The starting design is a 65-residue minibinder that lays its second strand alongside a strand of its target, a bacterial PaaI family thioesterase.

Target sequence: MPRMTIADIEALMDRHFPDWRNFSTLEGLTDRELTLRMPFKTQLLRTGGTISGPAMMALADTAAYFMTLALAGPVPGAATANLDIHFLARPRPGDIIATARMLRLGRRLAVSTVELRSDGSEDVVAHATVTYALPSRDAAH

Starting binder: HRIEPAPHVQIIKITRNPDGTVSGSMRSIPEDEAREPVRRALREAAENPGIEVFLYLVERPVFRN

Co-folded model of the target and the binder:
Amino acid sequence: MPRMTIADIEALMDRHFPDWRNFSTLEGLTDRELTLRMPFKTQLLRTGGTISGPAMMALADTAAYFMTLALAGPVPGAATANLDIHFLARPRPGDIIATARMLRLGRRLAVSTVELRSDGSEDVVAHATVTYALPSRDAAH
Amino acid sequence: HRIEPAPHVQIIKITRNPDGTVSGSMRSIPEDEAREPVRRALREAAENPGIEVFLYLVERPVFRN
């Protein structure tokens, strides 16, 4: 069972990162996966007419962060330690859907996978592994 | 607990490998620890035409307790 609902995550994000709604829509959450949409905007395109790599990386990072919040609870201070991504196909202009899944949730690290797809397609256009560093409860002194 | 904003450097690297595959990485490093990682990333991009590096300065929450 997730420790935070969609509404809980949205409230935390509204408080700490209020521009998140300009970038993404949190659409689904189960015990095992989280679904985040990046609405299409022409500003996301690179030369050549495909969604830029950095935009897709930002979406993957955000999806992994939300997946981490969902399972670890409210840790707004969690920070991306590492993100690695493979660009598998060129995404056409359109919304991108990220599906995040937790691989490991430890005391200090959360590791998620994220698959990115163009809306309406089953084909994965990018696959990421994202590691979040969690705040230490013992770091206080 | 308290959370204070702190500047971080995001280092994004996008690599076109010789076999045609494209990969990327991102690290977010506190600004006061970022000097050598940034220098290393810029050197890597200068020495490897298949590597492109993007740098962003962002504010990140930091726990102080």
């Amino acid at each position: 069972m997730p420790r935070m609902t969609i509404a809980d995550i949205e409230a935390l994000m509204d408080r700490h990162f209020p521009d998140w709604r300009n970038f993404s829509t949190l659409e689904g959450l189960t015990d095992r996966e989280l679904t985040l949409r990046m609405p299409f905007k022409t500003q996301l395109l690179r030369t050549g007419g495909t969604i830029s790599g950095p935009a897709m990386m930002a979406l993957a990072d955000t999806a992994a962060y939300f997946m981490t919040l969902a399972l670890a609870g409210p840790v707004p201070g969690a920070a991306t330690a590492n993100l690695d991504i493979h660009f598998l196909a060129r995404p056409r202009p359109g919304d991108i859907i990220a599906t995040a899944r937790m691989l490991r949730l430890g005391r200090r690290l959360a590791v998620s996978t994220v698959e990115l797809r163009s809306d309406g397609s089953e084909d994965v256009v990018a696959h990421a592994t994202v590691t979040y560093a969690l705040p230490s409860r013992d770091a206080a002194h | 607990h308290r959370i204070e904003p702190a500047p971080h450097v995001q280092i994004i690297k996008i690599t076109r490998n010789p076999d045609g595959t494209v990969s990327g990485s991102m690290r977010s490093i506190p600004e006061d620890e970022a000097r050598e990682p940034v220098r290393r990333a810029l050197r890597e991009a200068a020495e490897n035409p298949g590597i492109e590096v993007f740098l962003y300065l962002v504010e990140r929450p930091v726990f102080r307790n």

The binder's Val22, Gly24 and Met26 form backbone hydrogen bonds with the target's Phe87, Ile85 and Leu83, respectively. Nearby, binder Ile12, Ile14 and Phe54 cover a helical patch made of target Gly53, Pro54 and Met57, while binder Ile3, Pro61 and Phe63 rest on target loops. All structures and outcomes here are computed predictions; no binding was measured.

Each trial makes substitutions in the incumbent, the best binder so far.

## Trial 1: Position 26

Q: What happens with threonine in place of Met26?

A: It is expected to hurt badly. Methionine lies against target Asp61, Thr80 and Leu83, and with threonine no reliable binding arrangement emerges. A short, branched side chain probably cannot cover that surface.

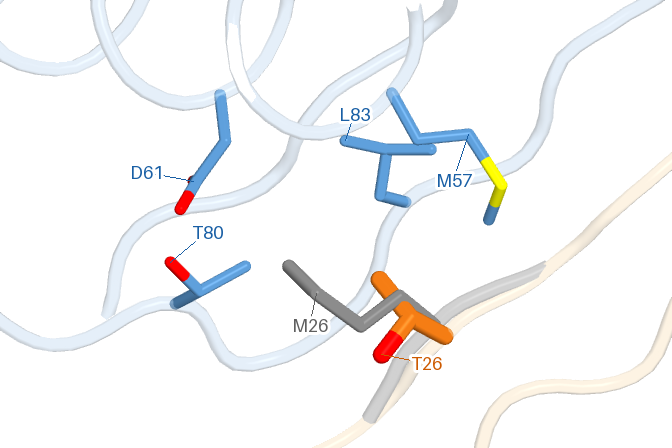
Threonine in place of Met26 near target Asp61, Thr80 and Leu83, with the old side chain gray, the new orange and target residues blue. Each close-up shows one of several predicted models, with close polar atoms joined by dashes; only those that persist from model to model count as bonds in the text.

## Trial 2: Position 24

Q: How does tryptophan in place of Gly24 fare?

A: This is expected to hurt severely. Glycine pairs with the backbone of target Ile85, whereas the variant cannot be placed with confidence. The large ring may hold the strands apart.

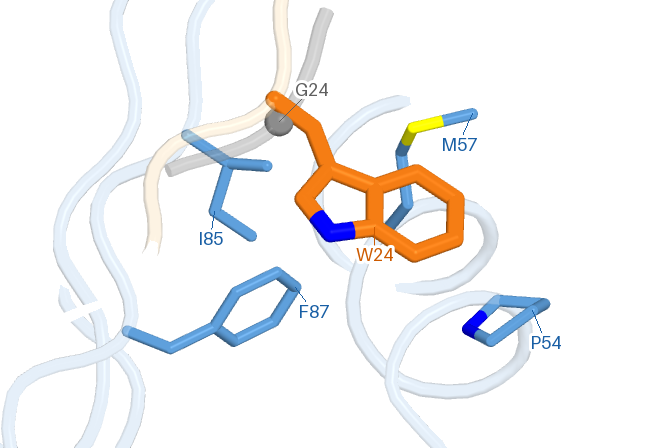
Tryptophan in place of Gly24, near target Met57, Ile85 and Phe87.

## Trial 3: Position 61

Q: What about tyrosine in place of Pro61?

A: Little change is expected. Tyrosine keeps proline's contact with target Phe17 and also reaches target His16, hydrogen bonding to its backbone. Extra contacts need not improve a design, and the incumbent stays.

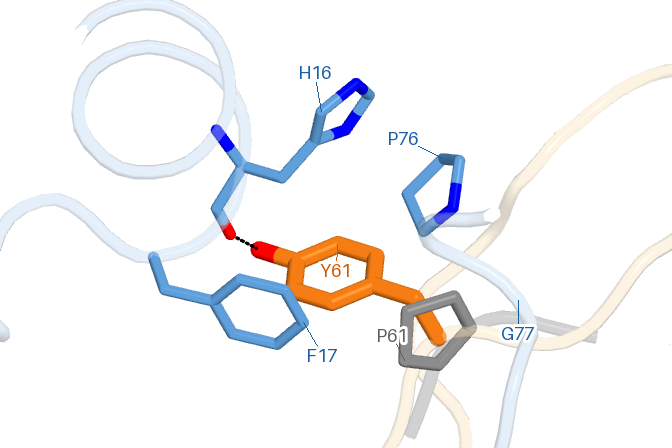
Tyrosine in place of Pro61, near target His16 and Phe17.

## Trial 4: Positions 24 and 25

Q: Suppose we put valine in place of both Gly24 and Ser25?

A: Together they are expected to hurt greatly. Glycine bonds to target Ile85 and serine grazes target Met57, Leu83 and Asp84, but the variant finds no convincing fit. Neither substitution can be blamed alone.

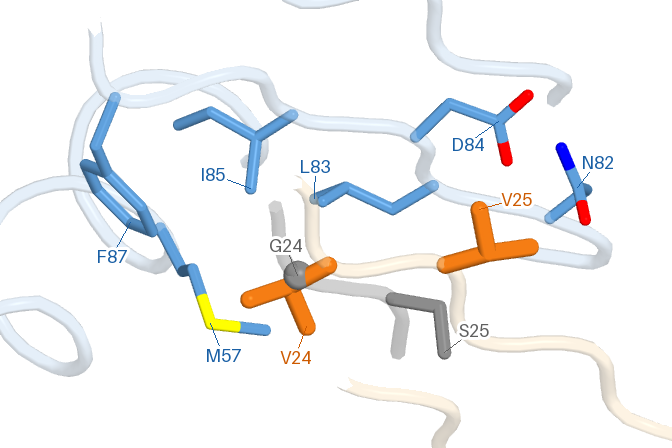
Valine in place of Gly24 and Ser25, near target Met57, Asp84 and Ile85.

## Trial 5: Positions 24 and 63

Q: And valine in place of Gly24, with histidine in place of Phe63?

A: The pair is expected to hurt. Valine keeps the bond to target Ile85 and presses against target Met57 and Phe87, while histidine gives up target Pro135. The binder shifts: its Asn17 and Thr21 gain hydrogen bonds to target His86, but its Ile3, Ile12 and Ile14 lose target Pro76, Met57 and Gly53, respectively. Making room for valine may displace the first strand.

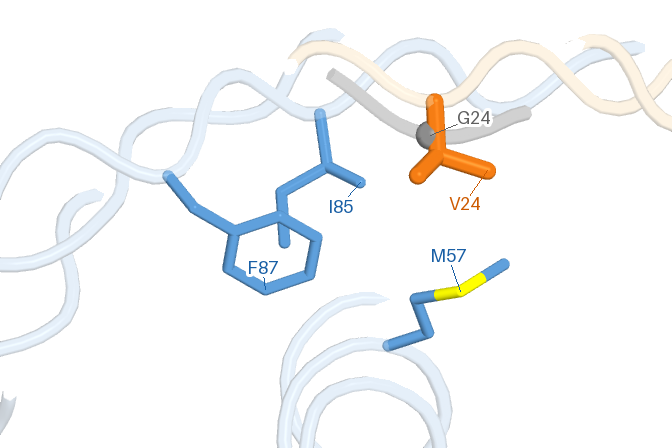
Valine in place of Gly24, near target Met57, Ile85 and Phe87.

## Trial 6: Position 25

Q: What does threonine in place of Ser25 do?

A: It is expected to help, and it joins the incumbent. Both residues only brush target Met57, Leu83 and Asp84, so contacts do not explain the gain. Threonine's preference for strands may steady the pairing segment.

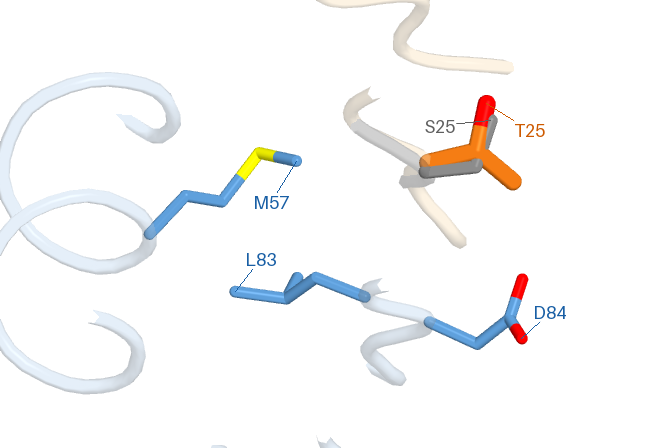
Threonine in place of Ser25, near target Met57, Leu83 and Asp84.

## Trial 7: Position 56

Q: How about histidine in place of Tyr56?

A: The expected effect is neutral, and tyrosine stays. Its faint contact with target Pro54 disappears with histidine, suggesting that it contributes little.

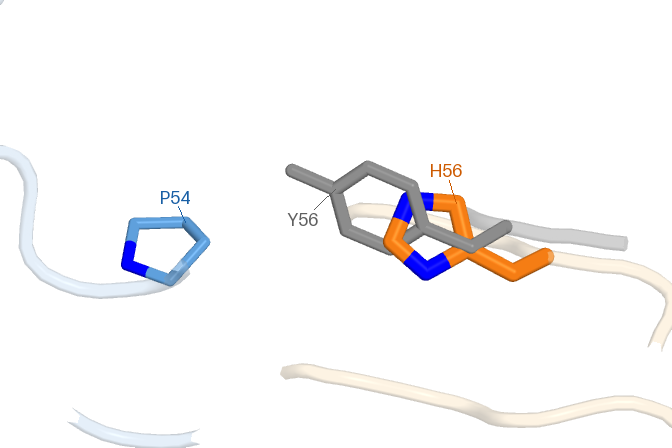
Histidine in place of Tyr56, near target Pro54.

## Trial 8: Position 26

Q: What follows from histidine in place of Met26?

A: The substitution is expected to hurt a great deal. Methionine's fit against target Asp61, Thr80 and Leu83 gives way to an uncertain placement of the whole binder. A rigid, polar ring seems a poor substitute for a flexible, nonpolar chain.

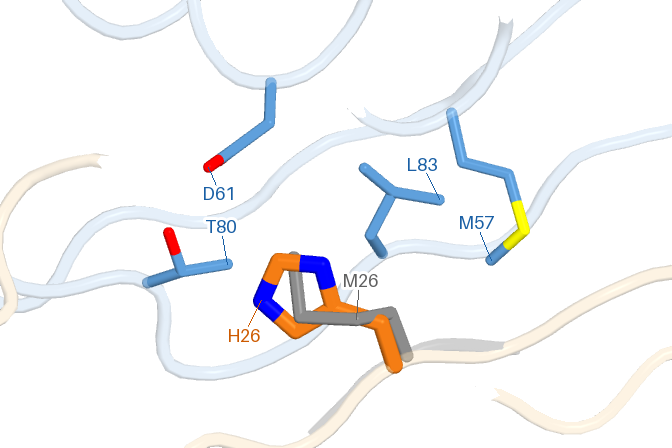
Histidine in place of Met26, near target Asp61, Thr80 and Leu83.

## Trial 9: Position 14

Q: How does leucine in place of Ile14 compare?

A: Leucine is expected to hurt. It meets target Phe87 instead of target Gly53, Pro54 and Met57, so the branching pattern probably matters for covering the helix. Elsewhere, binder Phe63 gains contact with target Pro135 and binder Arg16 escapes the like charge of target Arg46, apparently without compensating.

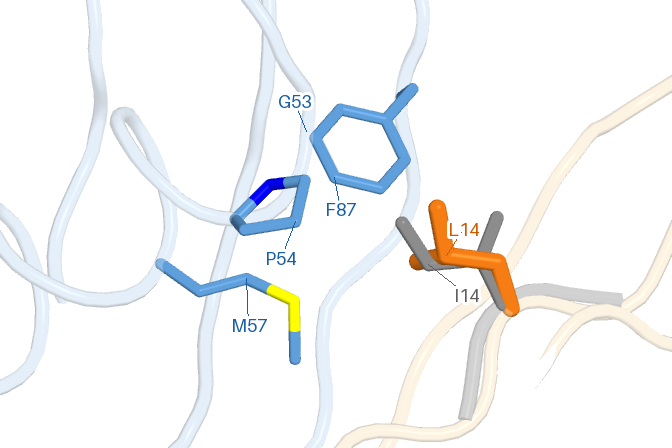
Leucine in place of Ile14, near target Gly53, Pro54, Met57 and Phe87.

## Trial 10: Positions 5 and 23

Q: What comes of methionine in place of Pro5, with threonine in place of Ser23?

A: This pair is expected to help, and both are carried forward. Threonine settles against target His86, which serine only skims. Methionine grazes target His16 and Phe17, where proline has no lasting contact, and binder Phe63 gains contact with target Pro135. Both new residues may suit strands better, but their contributions cannot be separated.

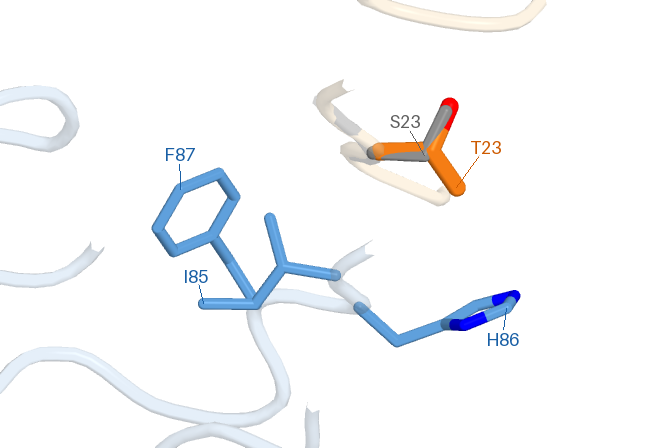
Threonine in place of Ser23, near target Ile85, His86 and Phe87.

## Trial 11: Position 56

Q: What happens with phenylalanine in place of Tyr56?

A: No real difference is expected, so the incumbent stands. Phenylalanine sits more closely on target Pro54, but as with histidine, altering this contact seems to matter little.

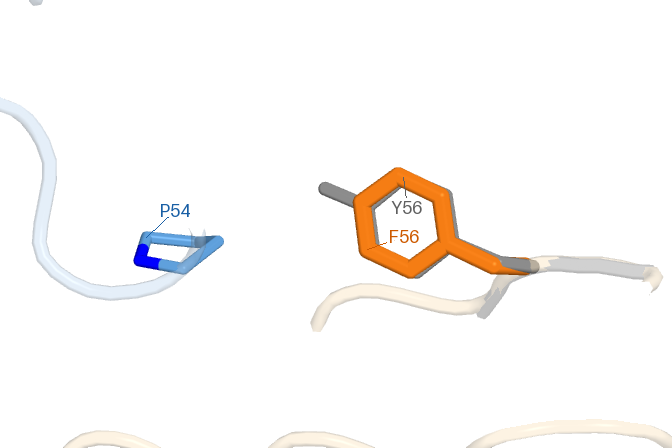
Phenylalanine in place of Tyr56, near target Pro54.

## Trial 12: Position 24

Q: What about glutamate in place of Gly24?

A: Glutamate is expected to hurt sharply. Where glycine pairs with target Ile85, no dependable complex remains. The substitution probably forces both bulk and charge toward the target's nonpolar Met57, Ile85 and Phe87.

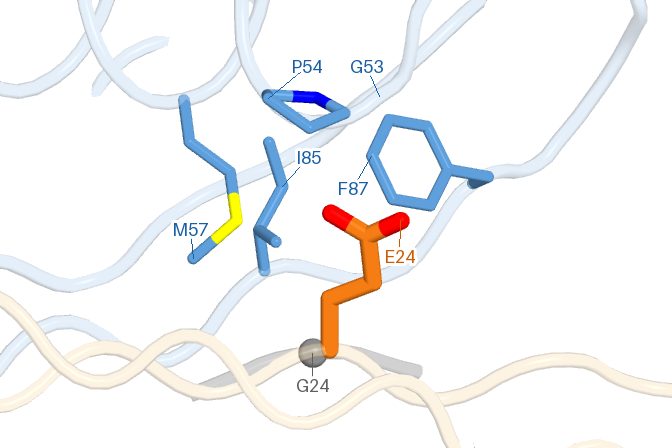
Glutamate in place of Gly24, near target Met57, Ile85 and Phe87.

## Trial 13: Positions 25 and 26

Q: Suppose we try leucine in place of Thr25 and tyrosine in place of Met26?

A: The combination is expected to hurt badly. Leucine rests on target Asp84, while tyrosine keeps methionine's side-chain partners and hydrogen bonds to target Asp61 and Thr80. However, the backbone bond to target Leu83 is lost. Weaker strand pairing may outweigh the additions, though either substitution could be responsible.

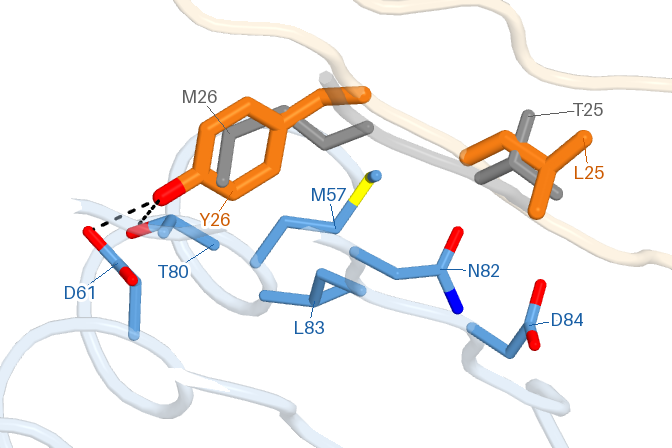
Leucine in place of Thr25 and tyrosine in place of Met26, near target Asp61, Thr80, Leu83 and Asp84.

## Trial 14: Position 63

Q: How does glutamate in place of Phe63 fare?

A: It is expected to help, giving a new incumbent. Phenylalanine lies against target Gly77, Pro135, Ala139 and Ala140, whereas glutamate just brushes target Pro135 and Ser136. Binder Pro61 gains contact with target His16. The contacts offer no clear explanation; perhaps a water-loving residue lets this end settle better.

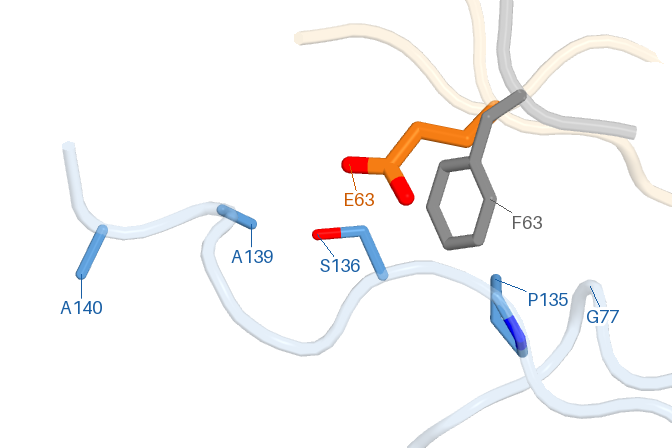
Glutamate in place of Phe63, near target Gly77, Pro135 and Ser136.

## Trial 15: Positions 59 and 60

Q: What do aspartate in place of Glu59 and glutamate in place of Arg60 do?

A: They are expected to hurt. Arginine's hydrogen bond to the backbone of target Ala78 goes, as does position 59's light touch on target Phe17. Binder Pro61 trades target His16, Phe17 and Pro76 for Gly77. Binder Glu63 gains a salt bridge with target Arg108 and a bond to target Ser136, seemingly too little in return.

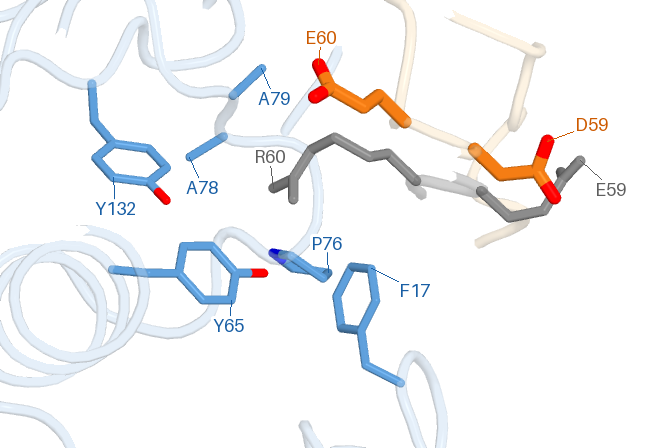
Aspartate in place of Glu59 and glutamate in place of Arg60, near target Phe17, Ala78 and Ala79.

## Trial 16: Positions 24 and 60

Q: And tyrosine in place of both Gly24 and Arg60?

A: This is expected to hurt severely. The original residues bond to the target backbone at Ile85 and Ala78, and the variant has no trustworthy placement. Crowding at position 24 would fit earlier trials, although losing arginine may contribute.

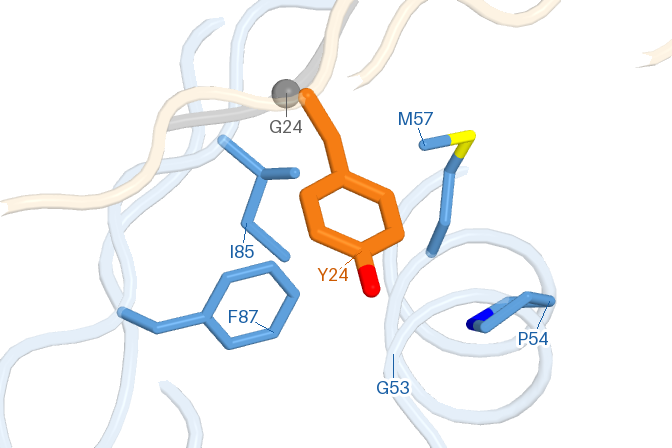
Tyrosine in place of Gly24, near target Met57, Ile85 and Phe87.

## Trial 17: Positions 16 and 63

Q: What about alanine in place of Arg16, with leucine in place of Glu63?

A: Taken together, they are expected to hurt. Neither residue at position 16 steadily touches the target. Leucine still grazes target Pro135 but leaves Ser136, and binder Pro61 loses target His16. These small differences leave the cause unclear.

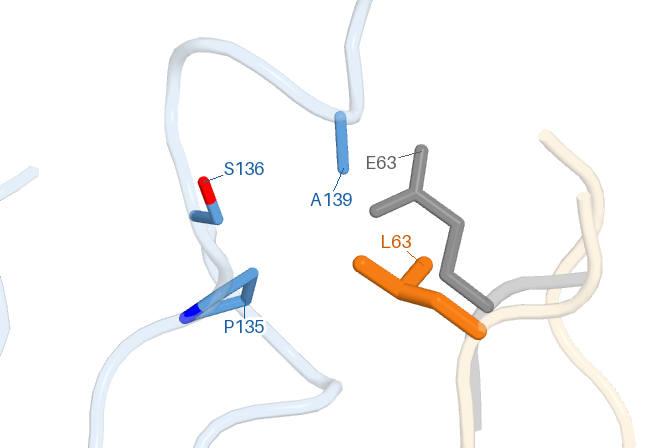
Leucine in place of Glu63, near target Pro135, Ser136 and Ala139.

## What the predictions favor

The best design has methionine in place of Pro5, threonine in place of both Ser23 and Ser25, and glutamate in place of Phe63. Relative to the start, these are expected to help greatly.

Final binder: HRIEMAPHVQIIKITRNPDGTVTGTMRSIPEDEAREPVRRALREAAENPGIEVFLYLVERPVERN

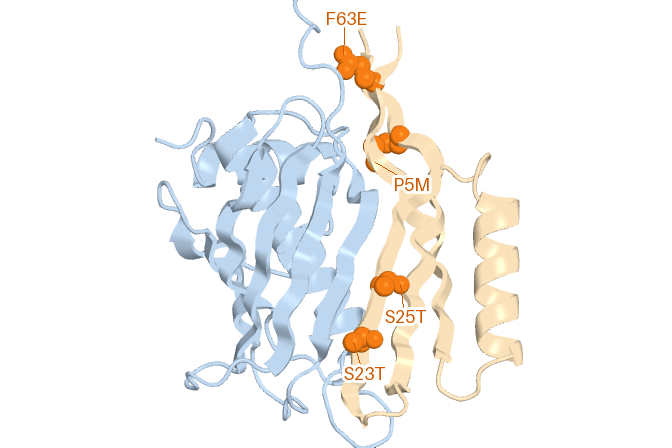
The final complex, with the target pale blue, the binder pale orange and side chains that differ from the start as orange spheres.

The predictions favor a binder strand that pairs through Val22, Gly24, Met26 and Ser28 with the target backbone from Thr80 to Phe87. Along it, they prefer glycine at 24, flexible, nonpolar methionine at 26, and threonine at 25. Threonine at 23 is supported only together with methionine at 5.

Around that strand, the favored binder covers the target's helical patch with Ile12, Ile14 and Phe54, holds target Ala78 with Arg60, and rests Pro61 on target His16, Phe17 and Pro76. Glutamate is preferred to phenylalanine at binder position 63, while 56 accepts each ring tried.

The predictions argue against adding a side chain at 24, replacing Met26 with a short or ring-shaped residue, using leucine at 14, and trading backbone pairing for more side-chain contacts.